Interviewer: The target is prefoldin subunit beta from a Euryarchaeota archaeon: MNNSEILQNILRDIQSTRQQLMSTSSQIREFEVTLDALKGQDEDKKVYRQIGALLFEIDDLESMNTQLSSSIDTLKEHLKLLEKQDNELKNKYDEVVLKIEKSES

The starting antibody Fv is: VH: EVQLQQSGPELVKPGASVKISCKASGYSFTKYFKNWMKQSPEKSLEWIGEIDLGWHVHTDNQKFKAKATLTVDKSSSTAYMQLKSLTSEDSAVYYCARQRFVYWGQGTSVTVSS VL: DIVLTQSPASLAVSLGQRATISCRASESMQGALMRGSQWYQQKPGQPPKVLIYASPQMWSGVPARFSGSGSGTDFSLNIHPVEEDDIAMYFCQQRPNGAVTFGGGTKLEIK

This is the structural model for those sequences.
């Protein structure tokens, strides 16, 4: 496999990793908005979750806040792993480019 | 053989936008990341960001996230950087460079004057 | 964020003598590009030109009087003997975790 083909393979992996980074980051943002909305609710207002076509009242907002916060933390750890993977792939890409550049000089 | 040709000097008013081009030749444009740098007289080189081909990646440097937008045009082998809401602090020479920073454009002077 | 502190900011050296420029990182580098600092020479009106692509590795065609050394957080560029063609600005660069950082630059003059 020549250097051009190696670069294309690494680039494909970078693209996949970056799509996962965007998806994970978007999900974190959505959960953070939901958590902020729950913090701002009046005590008189009821909060529901949807299961299929039915709405079920949530009567323990503190448990829901804790669950959302835990989910956000898990997603942030995954985001860190994806960022590490992206950096490692960029480094591999950079090493192949260095080999090409040395043959150009 | 490998060349990066940047667009010419820009003289612009505060609040305006400018779009700098960087045309590549002598190599496979689609296989290398593009980098942009700012060099002002009182400051060293500052990295603005990196764009990989096919993605409109936001700059990784938070200082420039709201200031600069990086794009590419594969058909013309040209990278672009748009600077918006210009102030006198944006007056500088701007460079593009191929990945690894061995090959640089000649630089584009941007002057923001009232 | 990693800060590169380059010193001195200005250096005047007699022809034939040694010039030493230091580059210190605020934190140790991590990742696959931890081969050391990359060094550039820049003359007026020109873009930077690579001298050392991963200290101490010299780029092709660079005169042997240039050399790089260092490890960890401290790197140096040495020029010996200094020649008139060496009058320029010099910059160090590091790429921790994909982000690019440059030193503040050193102006080399002949006294």
């Amino acid at each position: 496999m020549n250097n051009s083909e190696i670069l294309q393979n690494i680039l494909r992996d970078i693209q996949s990793t970056r799509q996962q980074l965007m998806s994970t980051s978007s999900q974190i943002r959505e959960f953070e908005v939901t958590l902020d909305a729950l913090k701002g609710q009046d005590e008189d207002k009821k909060v529901y979750r949807q299961i299929g076509a039915l709405l079920f009242e949530i009567d323990d907002l503190e448990s829901m806040n804790t669950q959302l916060s835990s989910s956000i933390d898990t997603l942030k750890e995954h985001l860190k792993l994806l960022e590490k993977q992206d950096n490692e792939l960029k480094n591999k890409y950079d090493e192949v480019v260095l080999k090409i550049e040395k043959s150009e000089s | 053989e490998v060349q990066l040709q940047q667009s010419g000097p820009e003289l612009v008013k505060p609040g305006a936008s400018v779009k700098i081009s960087c045309k590549a030749s002598g190599y496979s444009f689609t296989k290398y990341f593009k980098n942009w740098m700012k060099q002002s007289p009182e400051k060293s080189l500052e990295w603005i960001g990196e764009i990989d081909l096919g993605w409109h990646v936001h700059t990784d440097n938070q200082k420039f996230k709201a200031k600069a937008t990086l794009t590419v045009d594969k058909s013309s082998s040209t990278a672009y950087m748009q600077l918006k809401s210009l102030t006198s602090e944006d007056s500088a020479v701007y460079y593009c460079a191929r990945q690894r920073f061995v090959y640089w454009g000649q630089g584009t002077s941007v002057t923001v004057s009232s | 964020d990693i800060v590169l502190t380059q010193s001195p900011a200005s250096l005047a050296v007699s022809l034939g003598q040694r010039a030493t420029i230091s580059c210190r990182a605020s934190e140790s580098m991590q990742g696959a590009l931890m081969r050391g600092s990359q060094w550039y020479q820049q003359k007026p009106g020109q873009p930077p030109k690579v001298l050392i692509y991963a200290s101490p590795q010299m780029w092709s065609g660079v005169p042997a009087r240039f050399s790089g050394s260092g490890s960890g957080t401290d790197f140096s560029l040495n020029i010996h003997p200094v020649e008139e063609d060496d009058i320029a600005m010099y910059f160090c660069q590091q790429r921790p975790n994909g982000a690019v950082t440059f030193g503040g630059g050193t102006k080399l003059e002949i006294k």

How does it sit?

Designer: Numbering each chain sequentially, it lies across the target's helices at S4–M22 and N87–E104. VH F33 and W55 cover target L11, and VH Y32 rests on V97. In CDR-H3, VH R98 pairs with target E101 and E104, while VH R100 lies along D94, V97, L98 and E101. All structures and binding outcomes here are computed, and none has been measured.

Interviewer: What happens with VH F33→E and VL Y53→R?

Designer: Predicted binding is far weaker, with no reliable pose. VH F33 packs against target L11 and K90, and VL Y53 against L98. Charges probably suit those leucines poorly, though either substitution could be responsible.

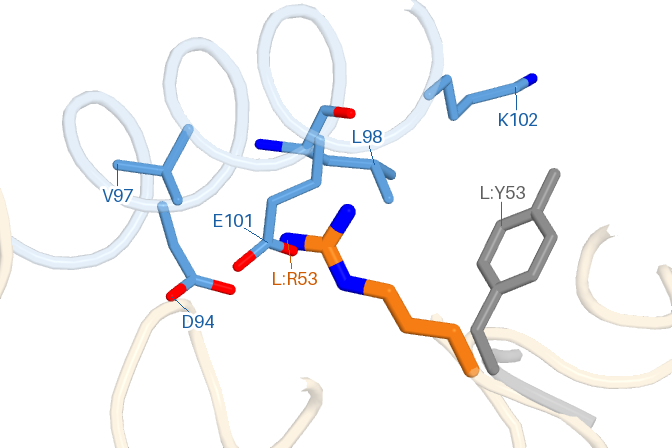
VL Y53→R near target L98 and K102, with the old side chain gray, the new one orange and target residues blue. In every panel, a dashed line is a polar contact in that particular model; a bond that most other predictions lack is treated as absent in the text.

Interviewer: And VH Y32→A alone?

Designer: The predicted effect is strongly negative. Alanine removes the ring resting on target V97, and the placement becomes uncertain, suggesting that this packing anchors the antibody.

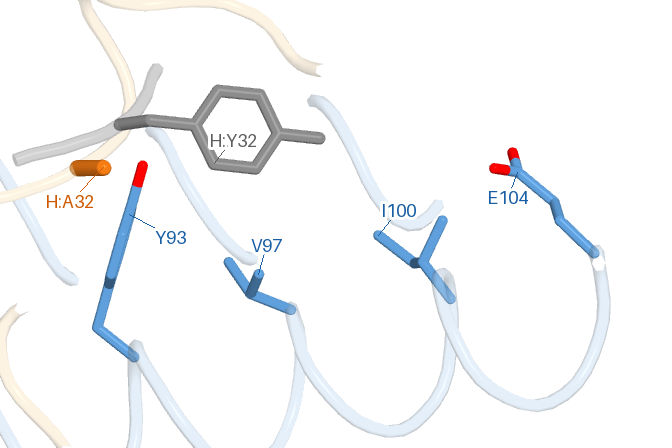
VH Y32→A beside target Y93, V97 and I100.

Interviewer: What about VH E50→Q with VH W55→R?

Designer: This mutant is a much poorer predicted binder, without a dependable pose. Glutamine cannot keep VH E50's salt bridge to target K90, and arginine replaces a ring covering L11 and Q15. Either loss might explain it.

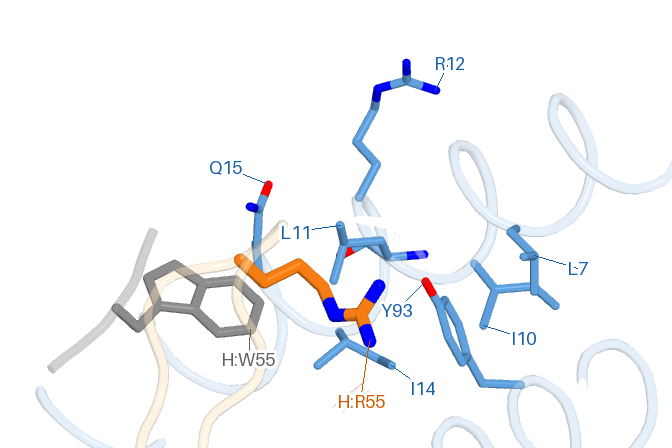
VH W55→R near target L11, I14 and Q15.

Interviewer: How do VH R98→A and VL L33→S fare?

Designer: The modelled interaction gets far weaker, and no clear pose emerges. The mutant gives up the charge paired with target E101 and E104, along with the leucine against N91. Their effects cannot be separated.

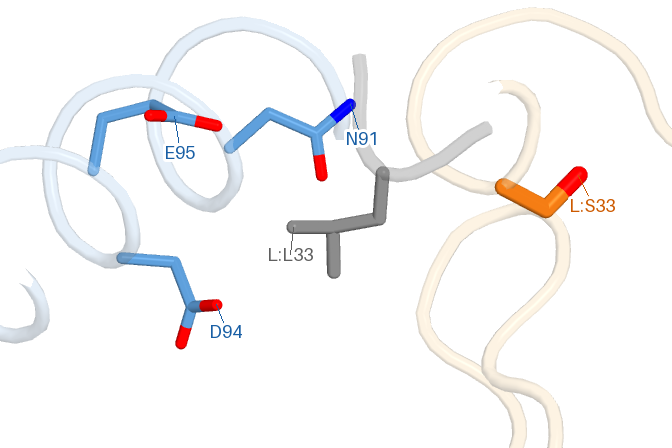
VL L33→S near target N91, D94 and E95.

Interviewer: Take VH Y103→A with VL G31→P.

Designer: Predicted binding is much weaker, and the pose is unresolved. Alanine cannot make VH Y103's hydrogen bond to target E104. VL G31 has no lasting contact, but proline could distort its loop.

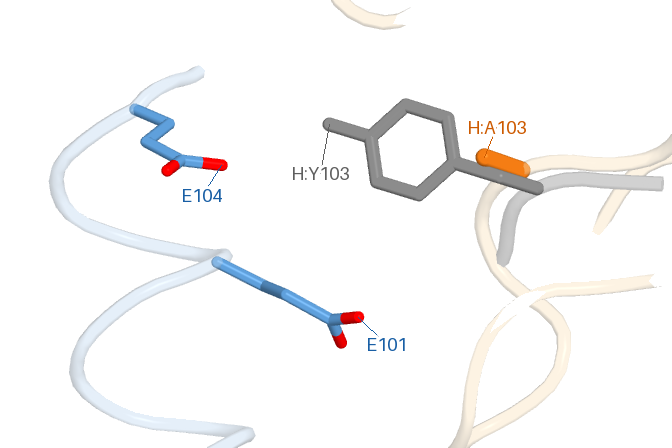
VH Y103→A beside target E101 and E104.

Interviewer: What do VH T30→L and VL G98→S do?

Designer: The predicted effect is neutral, so the baseline stays. VH position 30 only grazes target L11 either way. The serine hydrogen-bonds to target N87, and VH E50 gains a salt bridge to R18, without evident benefit.

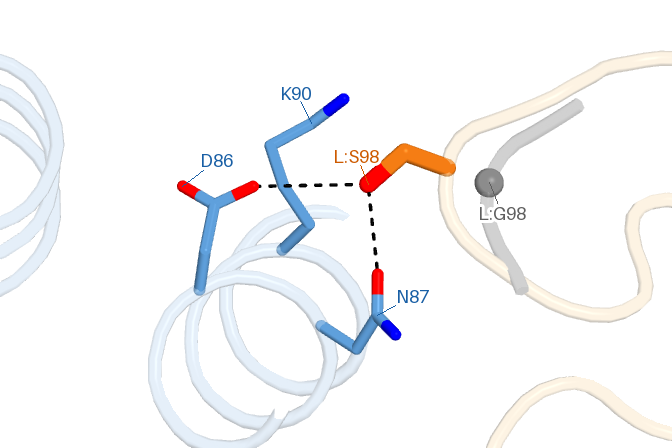
VL G98→S near target N87 and K90.

Interviewer: And VH Y32→S?

Designer: It is a far poorer predicted binder, with no settled pose. Like alanine, serine is probably too short to cover target V97, and its hydroxyl does not compensate.

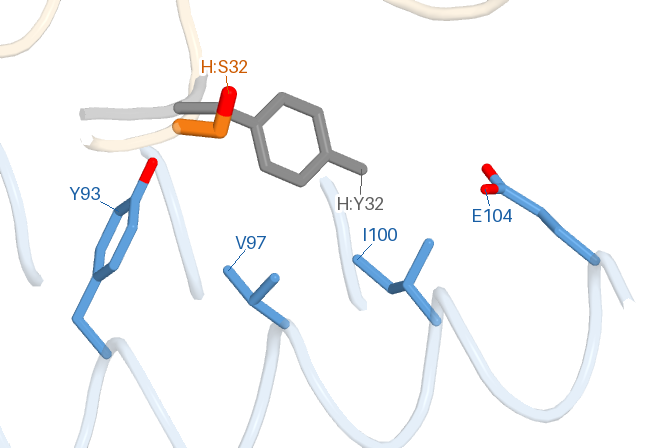
VH Y32→S beside target Y93, V97 and I100.

Interviewer: How about VH D52→G with VL G98→Y?

Designer: Predicted binding is essentially unchanged, and neither is kept. Glycine drops a faint contact with target R18, tyrosine merely brushes N87, and VH F33 gains packing on I14. The aspartate appears dispensable.

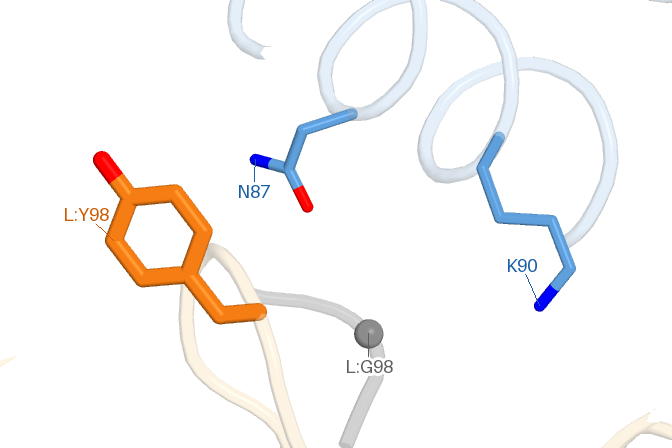
VL G98→Y near target N87 and K90.

Interviewer: What comes of VH K31→W and VH R100→I?

Designer: The predicted effect is negative, and the pose is doubtful. Tryptophan replaces the lysine hydrogen-bonded to target S4, while isoleucine lacks the arginine's reach and its charge for D94. Either could contribute.

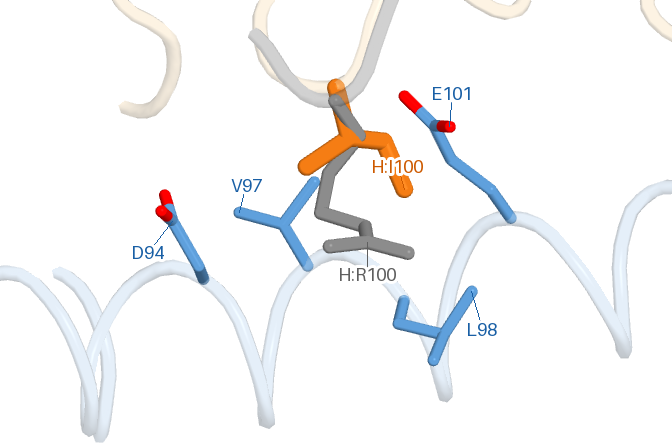
VH R100→I near target D94, V97, L98 and E101.

Interviewer: And VH R100→P by itself?

Designer: The modelled interaction gets much weaker, with no trustworthy placement. Arginine suits this stretch, offering a long stem to target V97 and L98 and a positive tip to D94. Proline offers neither and may also bend CDR-H3.

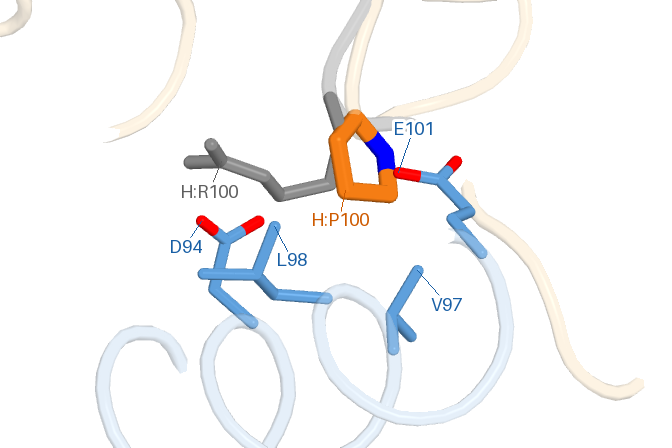
VH R100→P near target D94, V97, L98 and E101.

Interviewer: What about VH Y32→F with VH D52→L?

Designer: This is a better predicted binder and becomes the baseline. Phenylalanine still packs on target V97, so the hydroxyl seems unnecessary. Leucine trades a glancing contact with R18 for packing on L11, a plausible hydrophobic gain, though neither substitution is isolated. VH E50 gains a salt bridge to target R18, while VH F33 loses L11, and VH V102 and VL W59 ease off E101.

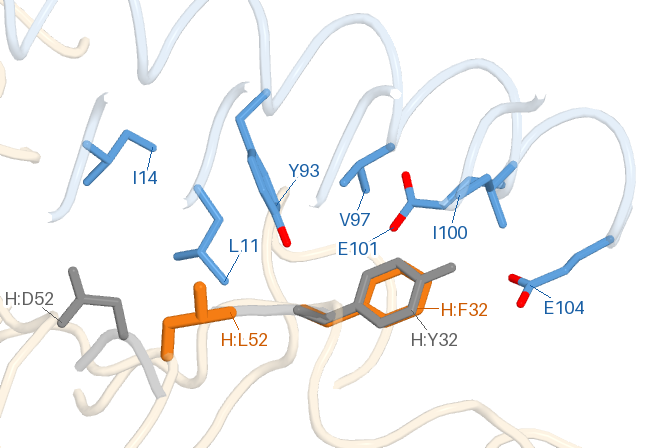
VH Y32→F and D52→L near target L11, I14, V97 and I100.

Interviewer: What does VH V102→R do?

Designer: Predicted binding is stronger, and the substitution joins the baseline. Valine hardly reaches target E101, whereas arginine packs against it and hydrogen-bonds to its backbone. Length and positive charge probably suit this acidic helix end. VH F33 also gains contacts with target R18 and Y93.

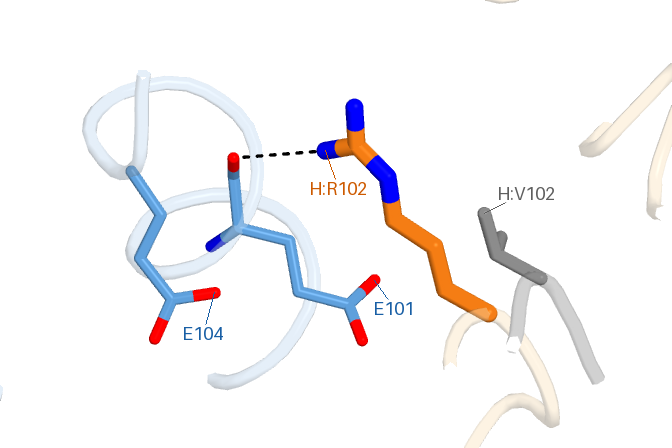
VH V102→R beside target E101 and E104.

Interviewer: And VH F32→R with VH Y103→F?

Designer: The predicted effect is sharply negative, leaving no convincing pose. The ring on target V97 goes, as does the hydroxyl bonded to E104. That fits a need for an aromatic at VH position 32, but both changes may count.

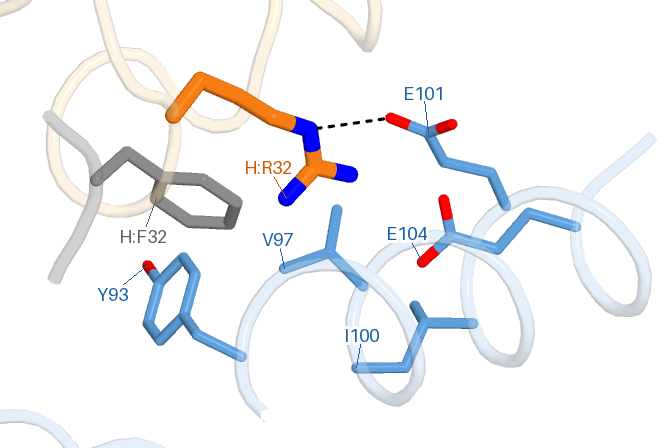
VH F32→R near target V97, I100 and E104.

Interviewer: How does VH Q99→R fare?

Designer: The modelled interaction holds about level, so glutamine stays. Arginine keeps the packing on target Y93 and turns the hydrogen bond with D94 into a salt bridge. However, VL R95 loses its own bridge to D94, and VH E50 loses R18, perhaps cancelling any gain.

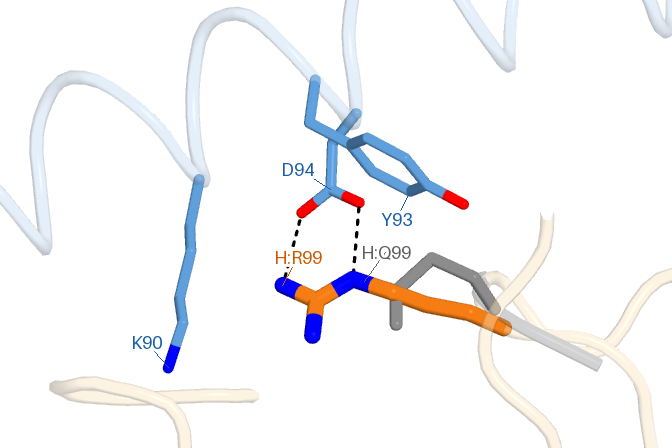
VH Q99→R beside target K90, Y93 and D94.

Interviewer: What about VH R98→K with VH R100→N?

Designer: Predicted binding is far weaker, and the placement is unclear. Both arginines pair with target E101, and VH R98 with E104 too. Lysine keeps the charge but has a different tip, while asparagine loses charge and length. This mutant cannot show whether lysine alone would serve.

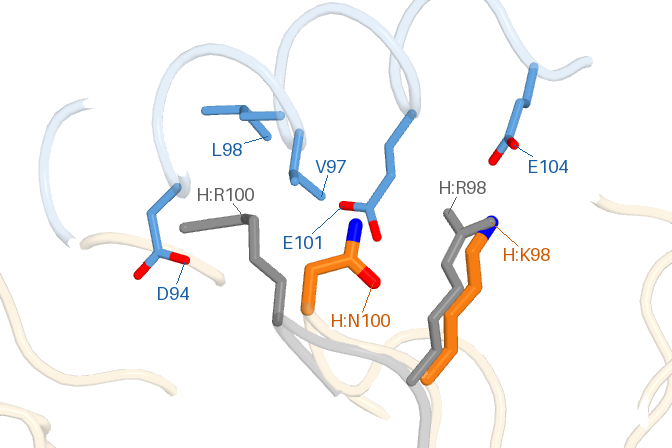
VH R98→K and R100→N near target D94, E101 and E104.

Interviewer: And VH K31→L with VH V57→M?

Designer: The modelled interaction gets stronger, and both enter the baseline. Leucine swaps the hydrogen bond to target S4 for packing on S4 and Q8, keeping the backbone bond to Y93. Methionine reaches target I14 and Q15, where valine has no stable contact, and VH H56 now meets M22. Broader coverage of this helix may outweigh lost contacts with R18 and N87, though the credit cannot be divided.

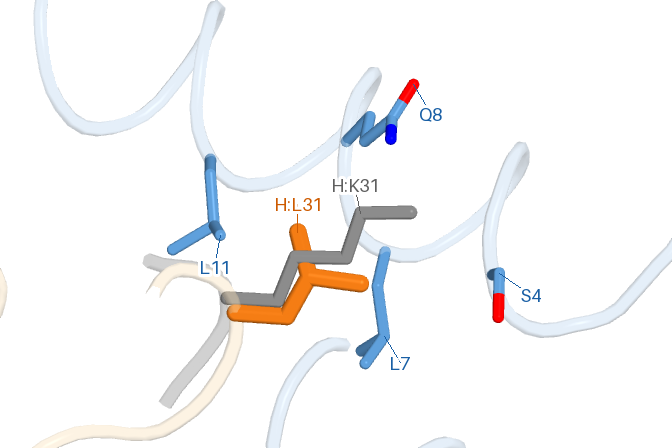
VH K31→L beside target S4, L7, Q8 and L11.

Interviewer: What happens with VH L31→V and VH Y103→S?

Designer: The mutant is a much poorer predicted binder. Valine shifts the packing from target S4 and Q8 to L7 and L11, retaining the backbone bond to Y93. Serine loses the hydrogen bond to E104, and VL N97 loses its bond to N87. I suspect the missing tyrosine, but it is never changed alone.

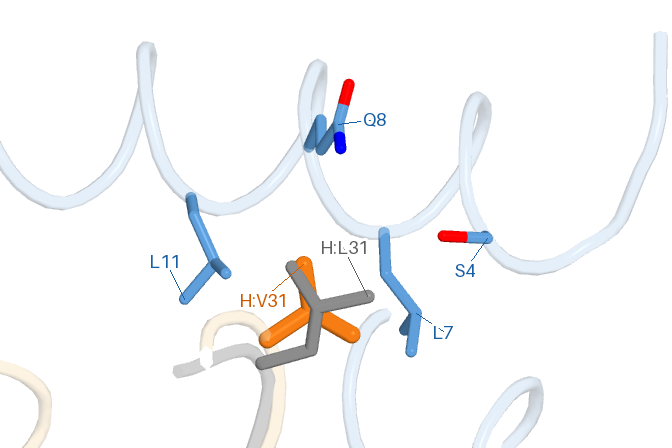
VH L31→V beside target S4, L7, Q8 and L11.

Interviewer: Which design comes out best overall?

Designer: The one with VH K31→L, Y32→F, D52→L, V57→M and V102→R, and VL unchanged. It has a confidently modelled interface and far stronger predicted binding than the start: VH: EVQLQQSGPELVKPGASVKISCKASGYSFTLFFKNWMKQSPEKSLEWIGEILLGWHMHTDNQKFKAKATLTVDKSSSTAYMQLKSLTSEDSAVYYCARQRFRYWGQGTSVTVSS VL: DIVLTQSPASLAVSLGQRATISCRASESMQGALMRGSQWYQQKPGQPPKVLIYASPQMWSGVPARFSGSGSGTDFSLNIHPVEEDDIAMYFCQQRPNGAVTFGGGTKLEIK

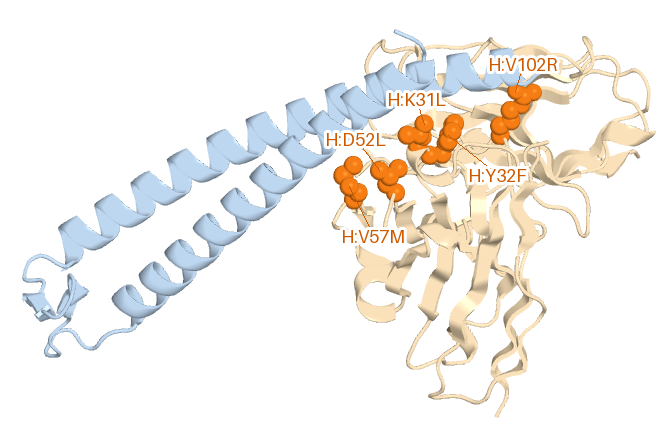
The final complex, with the target pale blue, the binder pale orange and side chains that differ from the start as orange spheres.

Interviewer: What does this target want from a binder?

Designer: The predictions favor long positive side chains along its acidic stretch of D94, E101 and E104, supplied by VH R98, R100 and R102. They favor an aromatic at VH position 32 against target V97 and I100. With evidence only from paired substitutions, they also favor hydrophobic side chains at VH positions 31, 52 and 57 along target S4–Q15, and keeping VH F33 on L11 and Y93, VH E50 on K90, VH Y103 on E104 and VL Y53 on L98.

They argue against small residues at VH position 32, proline at VH position 100 and, more tentatively, charges replacing the interface aromatics. An added hydrogen bond at the edge, or another charge for the already paired target D94, brings no evident predicted gain.